Client: The target is shikimate kinase from Caloramator.

Target sequence: MKNISLIGMPGCGKTTIGRILAEGLGYYFVDLDEYIENKCGMRIDYIFENLGEKFFRKLESESLKEIIAGSKKVIATGGGVITVEENIKILRENSLVFYIKRDLKDILKDIDIEKRPLLKDNHNAIYELYNKRHKIYQKCAHFLVINDKSAYETAKHIMMIVRREV

Starting minibinder: SDEKELKKLAKKVAKYLEKAEKKHGKDSLEAKVLRALYRLVKDGGTKKSRKDYKKAKKKYVEESPNDSDVMKLLMAQLRIMKRYPKRFSDNN

The two are predicted to dock like this:
Amino acid sequence: MKNISLIGMPGCGKTTIGRILAEGLGYYFVDLDEYIENKCGMRIDYIFENLGEKFFRKLESESLKEIIAGSKKVIATGGGVITVEENIKILRENSLVFYIKRDLKDILKDIDIEKRPLLKDNHNAIYELYNKRHKIYQKCAHFLVINDKSAYETAKHIMMIVRREV
Amino acid sequence: SDEKELKKLAKKVAKYLEKAEKKHGKDSLEAKVLRALYRLVKDGGTKKSRKDYKKAKKKYVEESPNDSDVMKLLMAQLRIMKRYPKRFSDNN
């Protein structure tokens, strides 16, 4: 496996860690959600509102197949990519998959949810999402890494594992 | 301009409608949604063509959104609608 895929909760650091990792390895960095938005010329929430979730999940799976082709890419995925079983297979067969786990309290603290009343009312939503998805992330991933210090330290940890697996 | 984009979209839709009819059949959801899209683009978004397209699109995206060319064309129309919202408005 020559691609690297990063999965995990929103706010776990996939994009930031992914960019550092790609630079350190000399790999191309791709964010799946950004790729979809650039290809479509519109934001994902607008696609979802106007074409629905089933349409979006097909678009997401098709886009994943496009970006994971070949080698030497670091792919940051959307948090919901693992909700489609076909995507789990694609990720595992075409890349080394890393589940980046970050403490939910740290995610909430960095987003500064406490200063935004609507986001404070969504505290339970992130815990409910984690409870639904944590085991699926574990099943999809080849490796679990903890983001509890810095994006740079987490990227170094991933690079060490990748170099061992070559 | 919106007219240039609509003319380009109409040409693409006509081409892929022929392909969809051959690939999926004339009564397929793919052919039906592209036929409705073609009429929408060609007639400038009349009340009838907007209603017909909305119905065909809803059925396609809910039941069988599997043809990548059809998906591209639906998104091209959506992109134009976002850029020129009054052209395809449902408000009468």

Consultant: The structures and binding changes alike come from a computational model of the interface, not from measurement.

Client: What does L to Y at position 78, in the binder's fourth helix, do?

Consultant: It is predicted to weaken binding, so the starting design remains the baseline. L78 nestles among the target's M42, Y46, N50 and L51, whereas the tyrosine variant cannot be placed reliably. A bulky ring with a polar tip may fit that largely greasy site poorly.

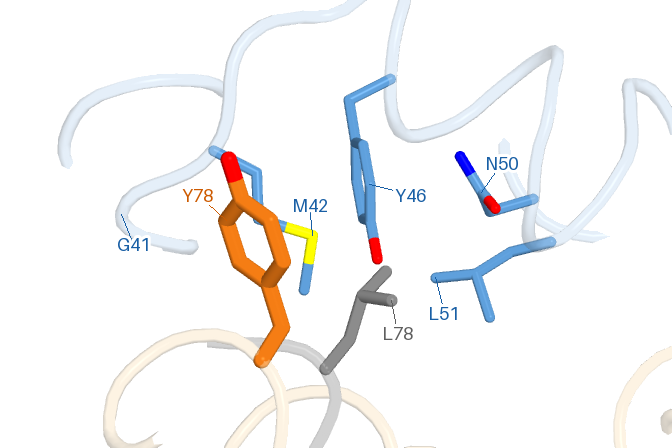
L to Y at position 78, with the old side chain gray, the new one orange, and target residues G41, M42, Y46, N50 and L51 blue. Only one of the repeated predictions is pictured each time, with dashes for its possible hydrogen bonds; the discussion ignores those that don't recur across predictions.

Client: What about M to L at position 71 with R to L at position 79, in the same helix?

Consultant: Predicted affinity is lower. M71 lies against the target's F55, K58 and L59, and R79 hydrogen-bonds to the backbone of target C40. The variant's contacts are uncertain, and this trial cannot separate the two mutations.

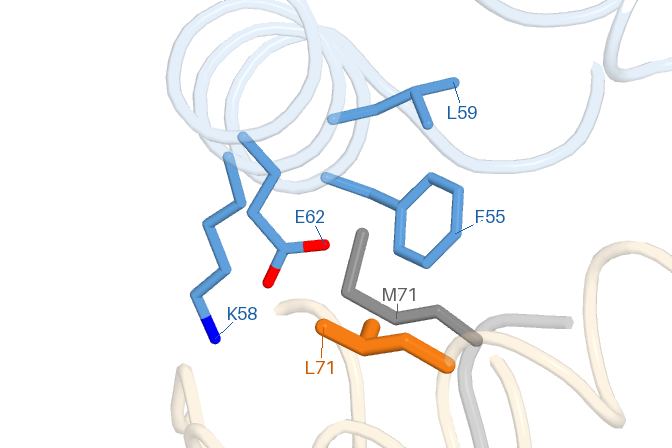
M to L at position 71, beside target F55, K58, L59 and E62.

Client: And M to V at position 71 alone?

Consultant: That is expected to hurt. No dependable binding arrangement emerges, but short, branched valine probably cannot reach across target F55, K58 and L59 as methionine does.

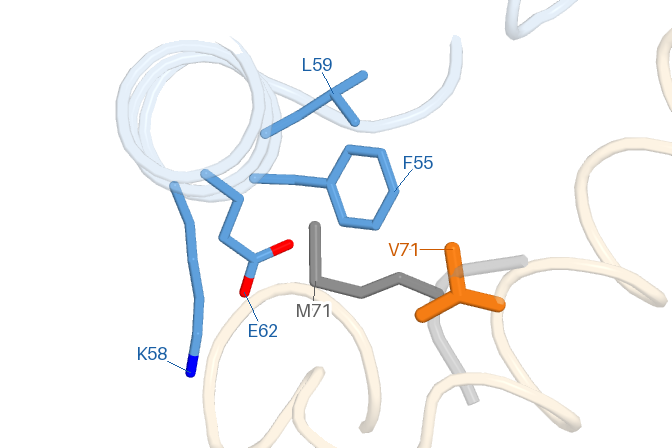
M to V at position 71, with target F55, K58, L59 and E62.

Client: How does M to L at position 75, a helical turn along, fare?

Consultant: It is predicted to bind far more tightly and becomes the baseline. Leucine keeps methionine's contacts with target C40, M42 and F55 and adds L51 and L59. It seems to fill this hydrophobic patch better, outweighing a lost hydrogen bond between binder N66 and target K58.

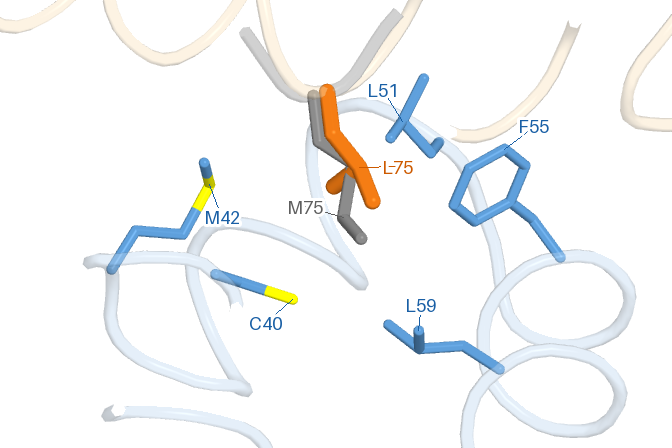
M to L at position 75, among target C40, M42, L51, F55 and L59.

Client: From there, what of N to Q at position 66, in a loop, with R to I at position 79?

Consultant: Predicted affinity is much lower, so neither is kept. In the baseline, N66 only grazes target K58, while R79 bonds to the target's C40 backbone and rests against M42. The variant has no trustworthy placement. Isoleucine's side chain cannot make that hydrogen bond, but either mutation could be responsible.

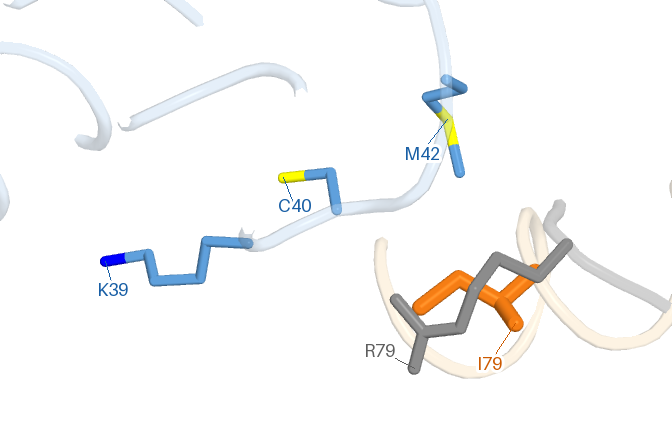
R to I at position 79, near target K39, C40 and M42.

Client: What happens with M to E at position 81, in the fourth helix?

Consultant: It is expected to help, and it joins the baseline. M81 merely brushes target Y46 and N50, and glutamate makes no lasting contact, so the contacts don't explain the gain. A charged side chain may simply suit the interface's edge.

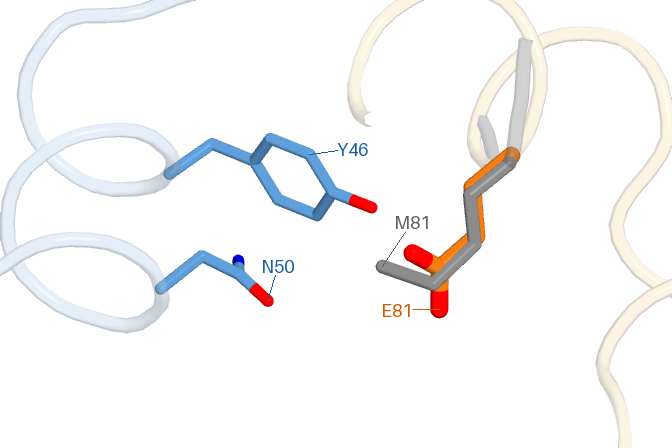
M to E at position 81, alongside target Y46 and N50.

Client: And L to F at position 74, also in that helix?

Consultant: This variant is predicted to bind much more weakly. L74 touches target F55, and phenylalanine reaches L51 as well. However, binder V61 loses target L51, and binder P65 loses target F55, suggesting that the larger ring crowds out its neighbours.

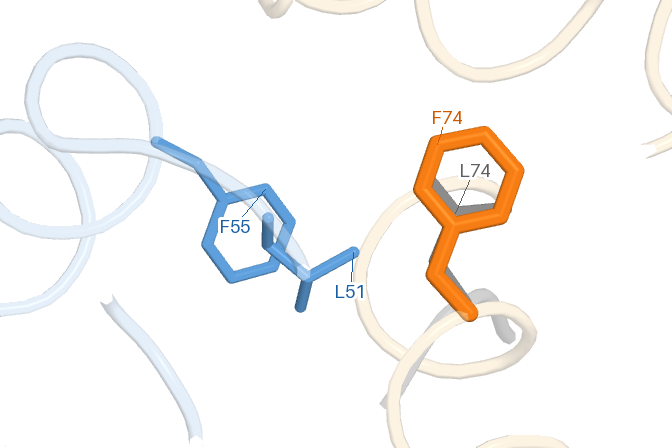
L to F at position 74, next to target L51 and F55.

Client: How about M to F at position 71?

Consultant: It is expected to hurt badly. Methionine spans target F55, K58 and L59, but the ring retains only F55. Binder E62 also loses its backbone hydrogen bond to target K54, and binder P65 comes away from target K54 and F55. With valine also unfavourable, this position seems to need both reach and flexibility.

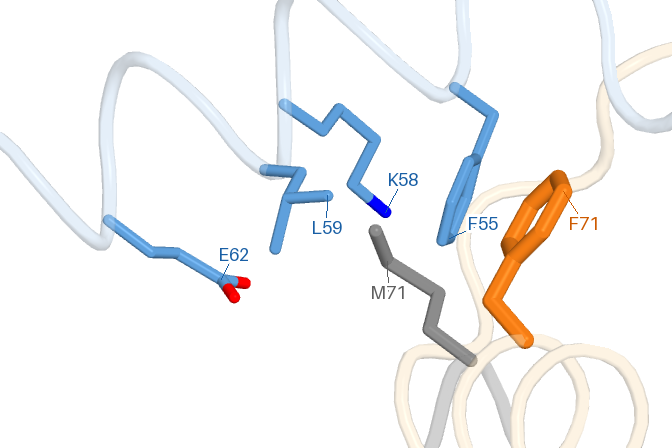
M to F at position 71, shown with target F55, K58, L59 and E62.

Client: What comes of E to F at position 63, in the third helix, with R to M at position 79?

Consultant: Together they are predicted to weaken binding. E63 skims target K54, while phenylalanine finds no stable partner. M79 touches target G41 in place of arginine's C40 hydrogen bond and M42 contact. That exchange may be the cost, though this trial doesn't isolate it.

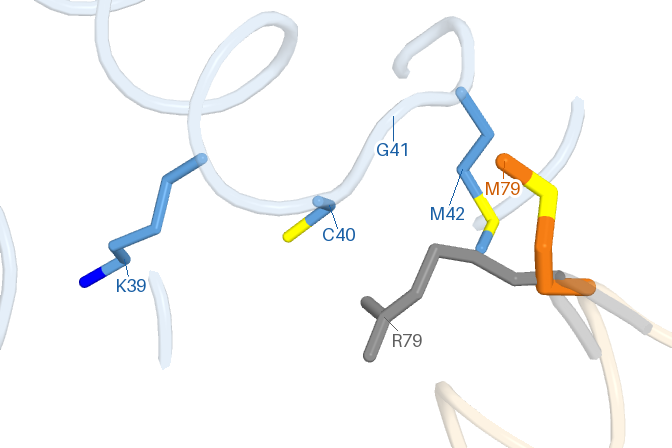
R to M at position 79, beside target K39, C40, G41 and M42.

Client: And D to L at position 2 with V to A at position 41, in the binder's first and second helices?

Consultant: Predicted affinity is higher, and both enter the baseline. Neither position consistently meets the target before or after, so the contacts offer no explanation, and neither mutation can take the credit alone.

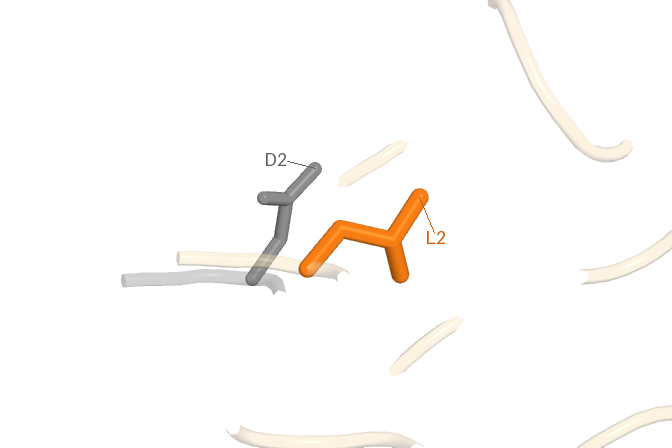
D to L at position 2, with no target residue near enough to draw.

Client: What does K to F at position 82, in the fourth helix, do?

Consultant: The variant is predicted to bind more weakly. K82 leans on target Y46, and phenylalanine keeps that contact while adding target M42, so the contacts don't account for the drop. Lysine's charge or flexibility may matter here.

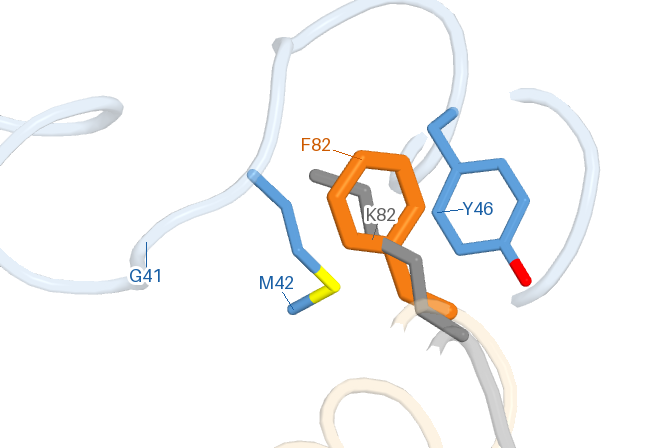
K to F at position 82, near target G41, M42 and Y46.

Client: How does R to W at position 79 compare?

Consultant: Predicted affinity is about the same, so the baseline keeps arginine. Tryptophan gives up the hydrogen bond to target C40, retains M42 and adds G41. Meanwhile, binder L75 gains target I47, and binder K82 gains target M42. The extra packing may offset the missing bond.

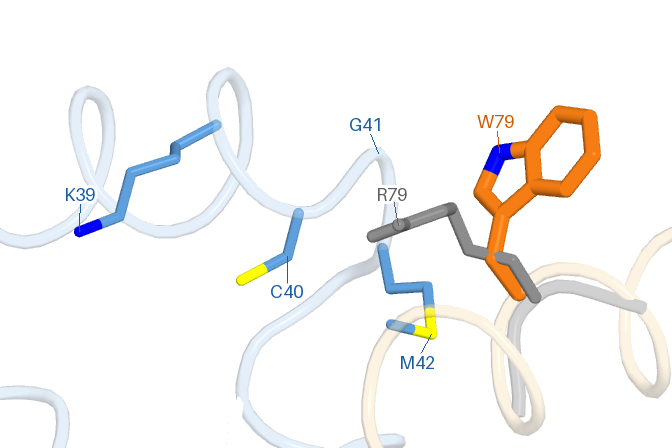
R to W at position 79, with target K39, C40, G41 and M42.

Client: What about D to K at position 90, in the binder's tail?

Consultant: It is expected to make little difference and isn't kept. Neither side chain engages the target steadily, which may be why reversing the charge is tolerated.

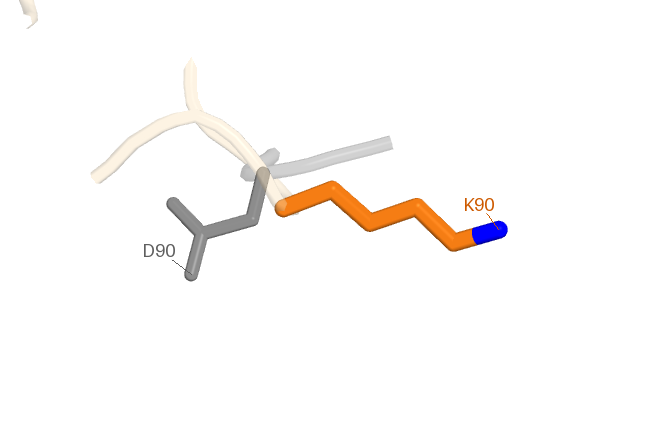
D to K at position 90, too far from the target for any of its residues to appear.

Client: And L to I at position 75?

Consultant: It is predicted to bind about as tightly, and leucine stays. Both residues contact target C40, F55 and L59, but isoleucine misses L51. Target M42 also swaps binder R79 for binder K82 as a partner. The patch apparently accepts either branched shape.

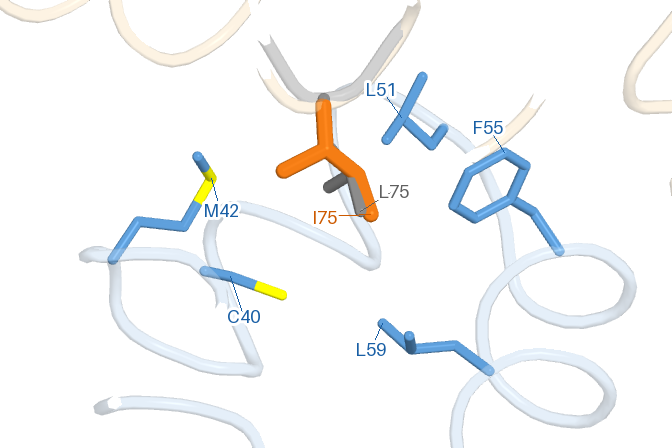
L to I at position 75, among target C40, M42, L51, F55 and L59.

Client: What does E to D at position 63 do?

Consultant: Predicted affinity is essentially unchanged, so the baseline stands. Glutamate's glancing contact with target K54 becomes a backbone hydrogen bond with aspartate, perhaps adding little because water competes for such bonds.

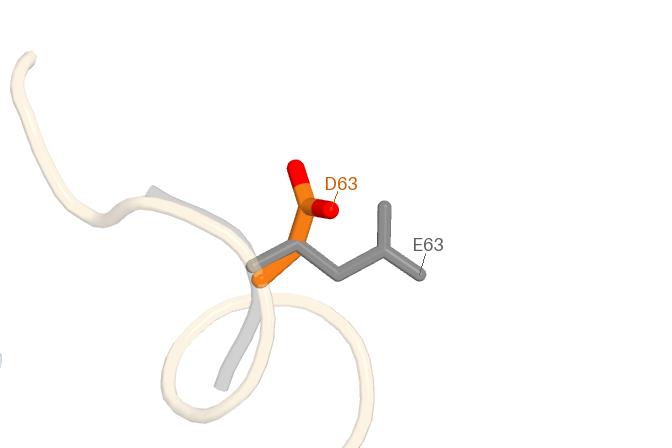
E to D at position 63, with no target residue close enough to be drawn.

Client: Which design is best overall?

Consultant: The one carrying M to L at position 75, M to E at position 81, D to L at position 2 and V to A at position 41. It is predicted to bind far more tightly than the start, and its interface is modelled with confidence.

Its sequence: SLEKELKKLAKKVAKYLEKAEKKHGKDSLEAKVLRALYRLAKDGGTKKSRKDYKKAKKKYVEESPNDSDVMKLLLAQLRIEKRYPKRFSDNN

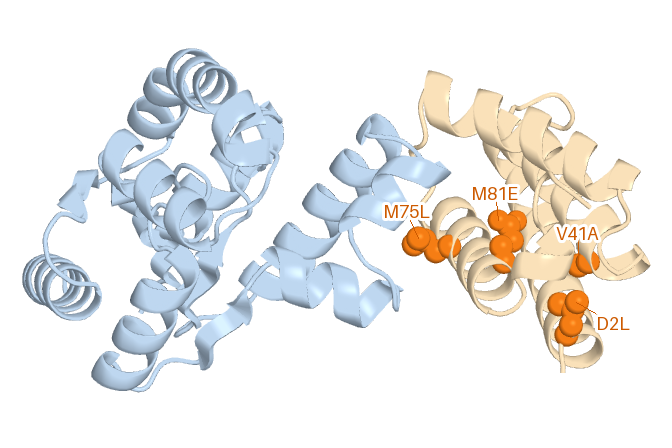
The whole final complex, with the target pale blue, the binder pale orange and side chains that differ from the start as orange spheres.

Client: So what does this target want from a binder?

Consultant: The predictions favor nonaromatic, hydrophobic side chains along the binder's fourth helix, covering the target's C40, M42, L51, F55 and L59. That means flexible methionine at 71, leucine at 74 and 78, and leucine or isoleucine at 75. Alongside them, binder K57 and V61 meet target L51, binder E62 and P65 hold the target's K54 and F55 region, and binder N66 hydrogen-bonds to target K58 in the final model.

At the binder's rim, they favor arginine or tryptophan at 79, glutamate over methionine at 81, and lysine over phenylalanine at 82. They argue against valine at 71 and the aromatic rings tried at 71, 74 and 78. Leucine, isoleucine and methionine at 79 are doubtful, though each appears only with another mutation. Above all, they caution against adding bulk that gains a contact at its neighbours' expense.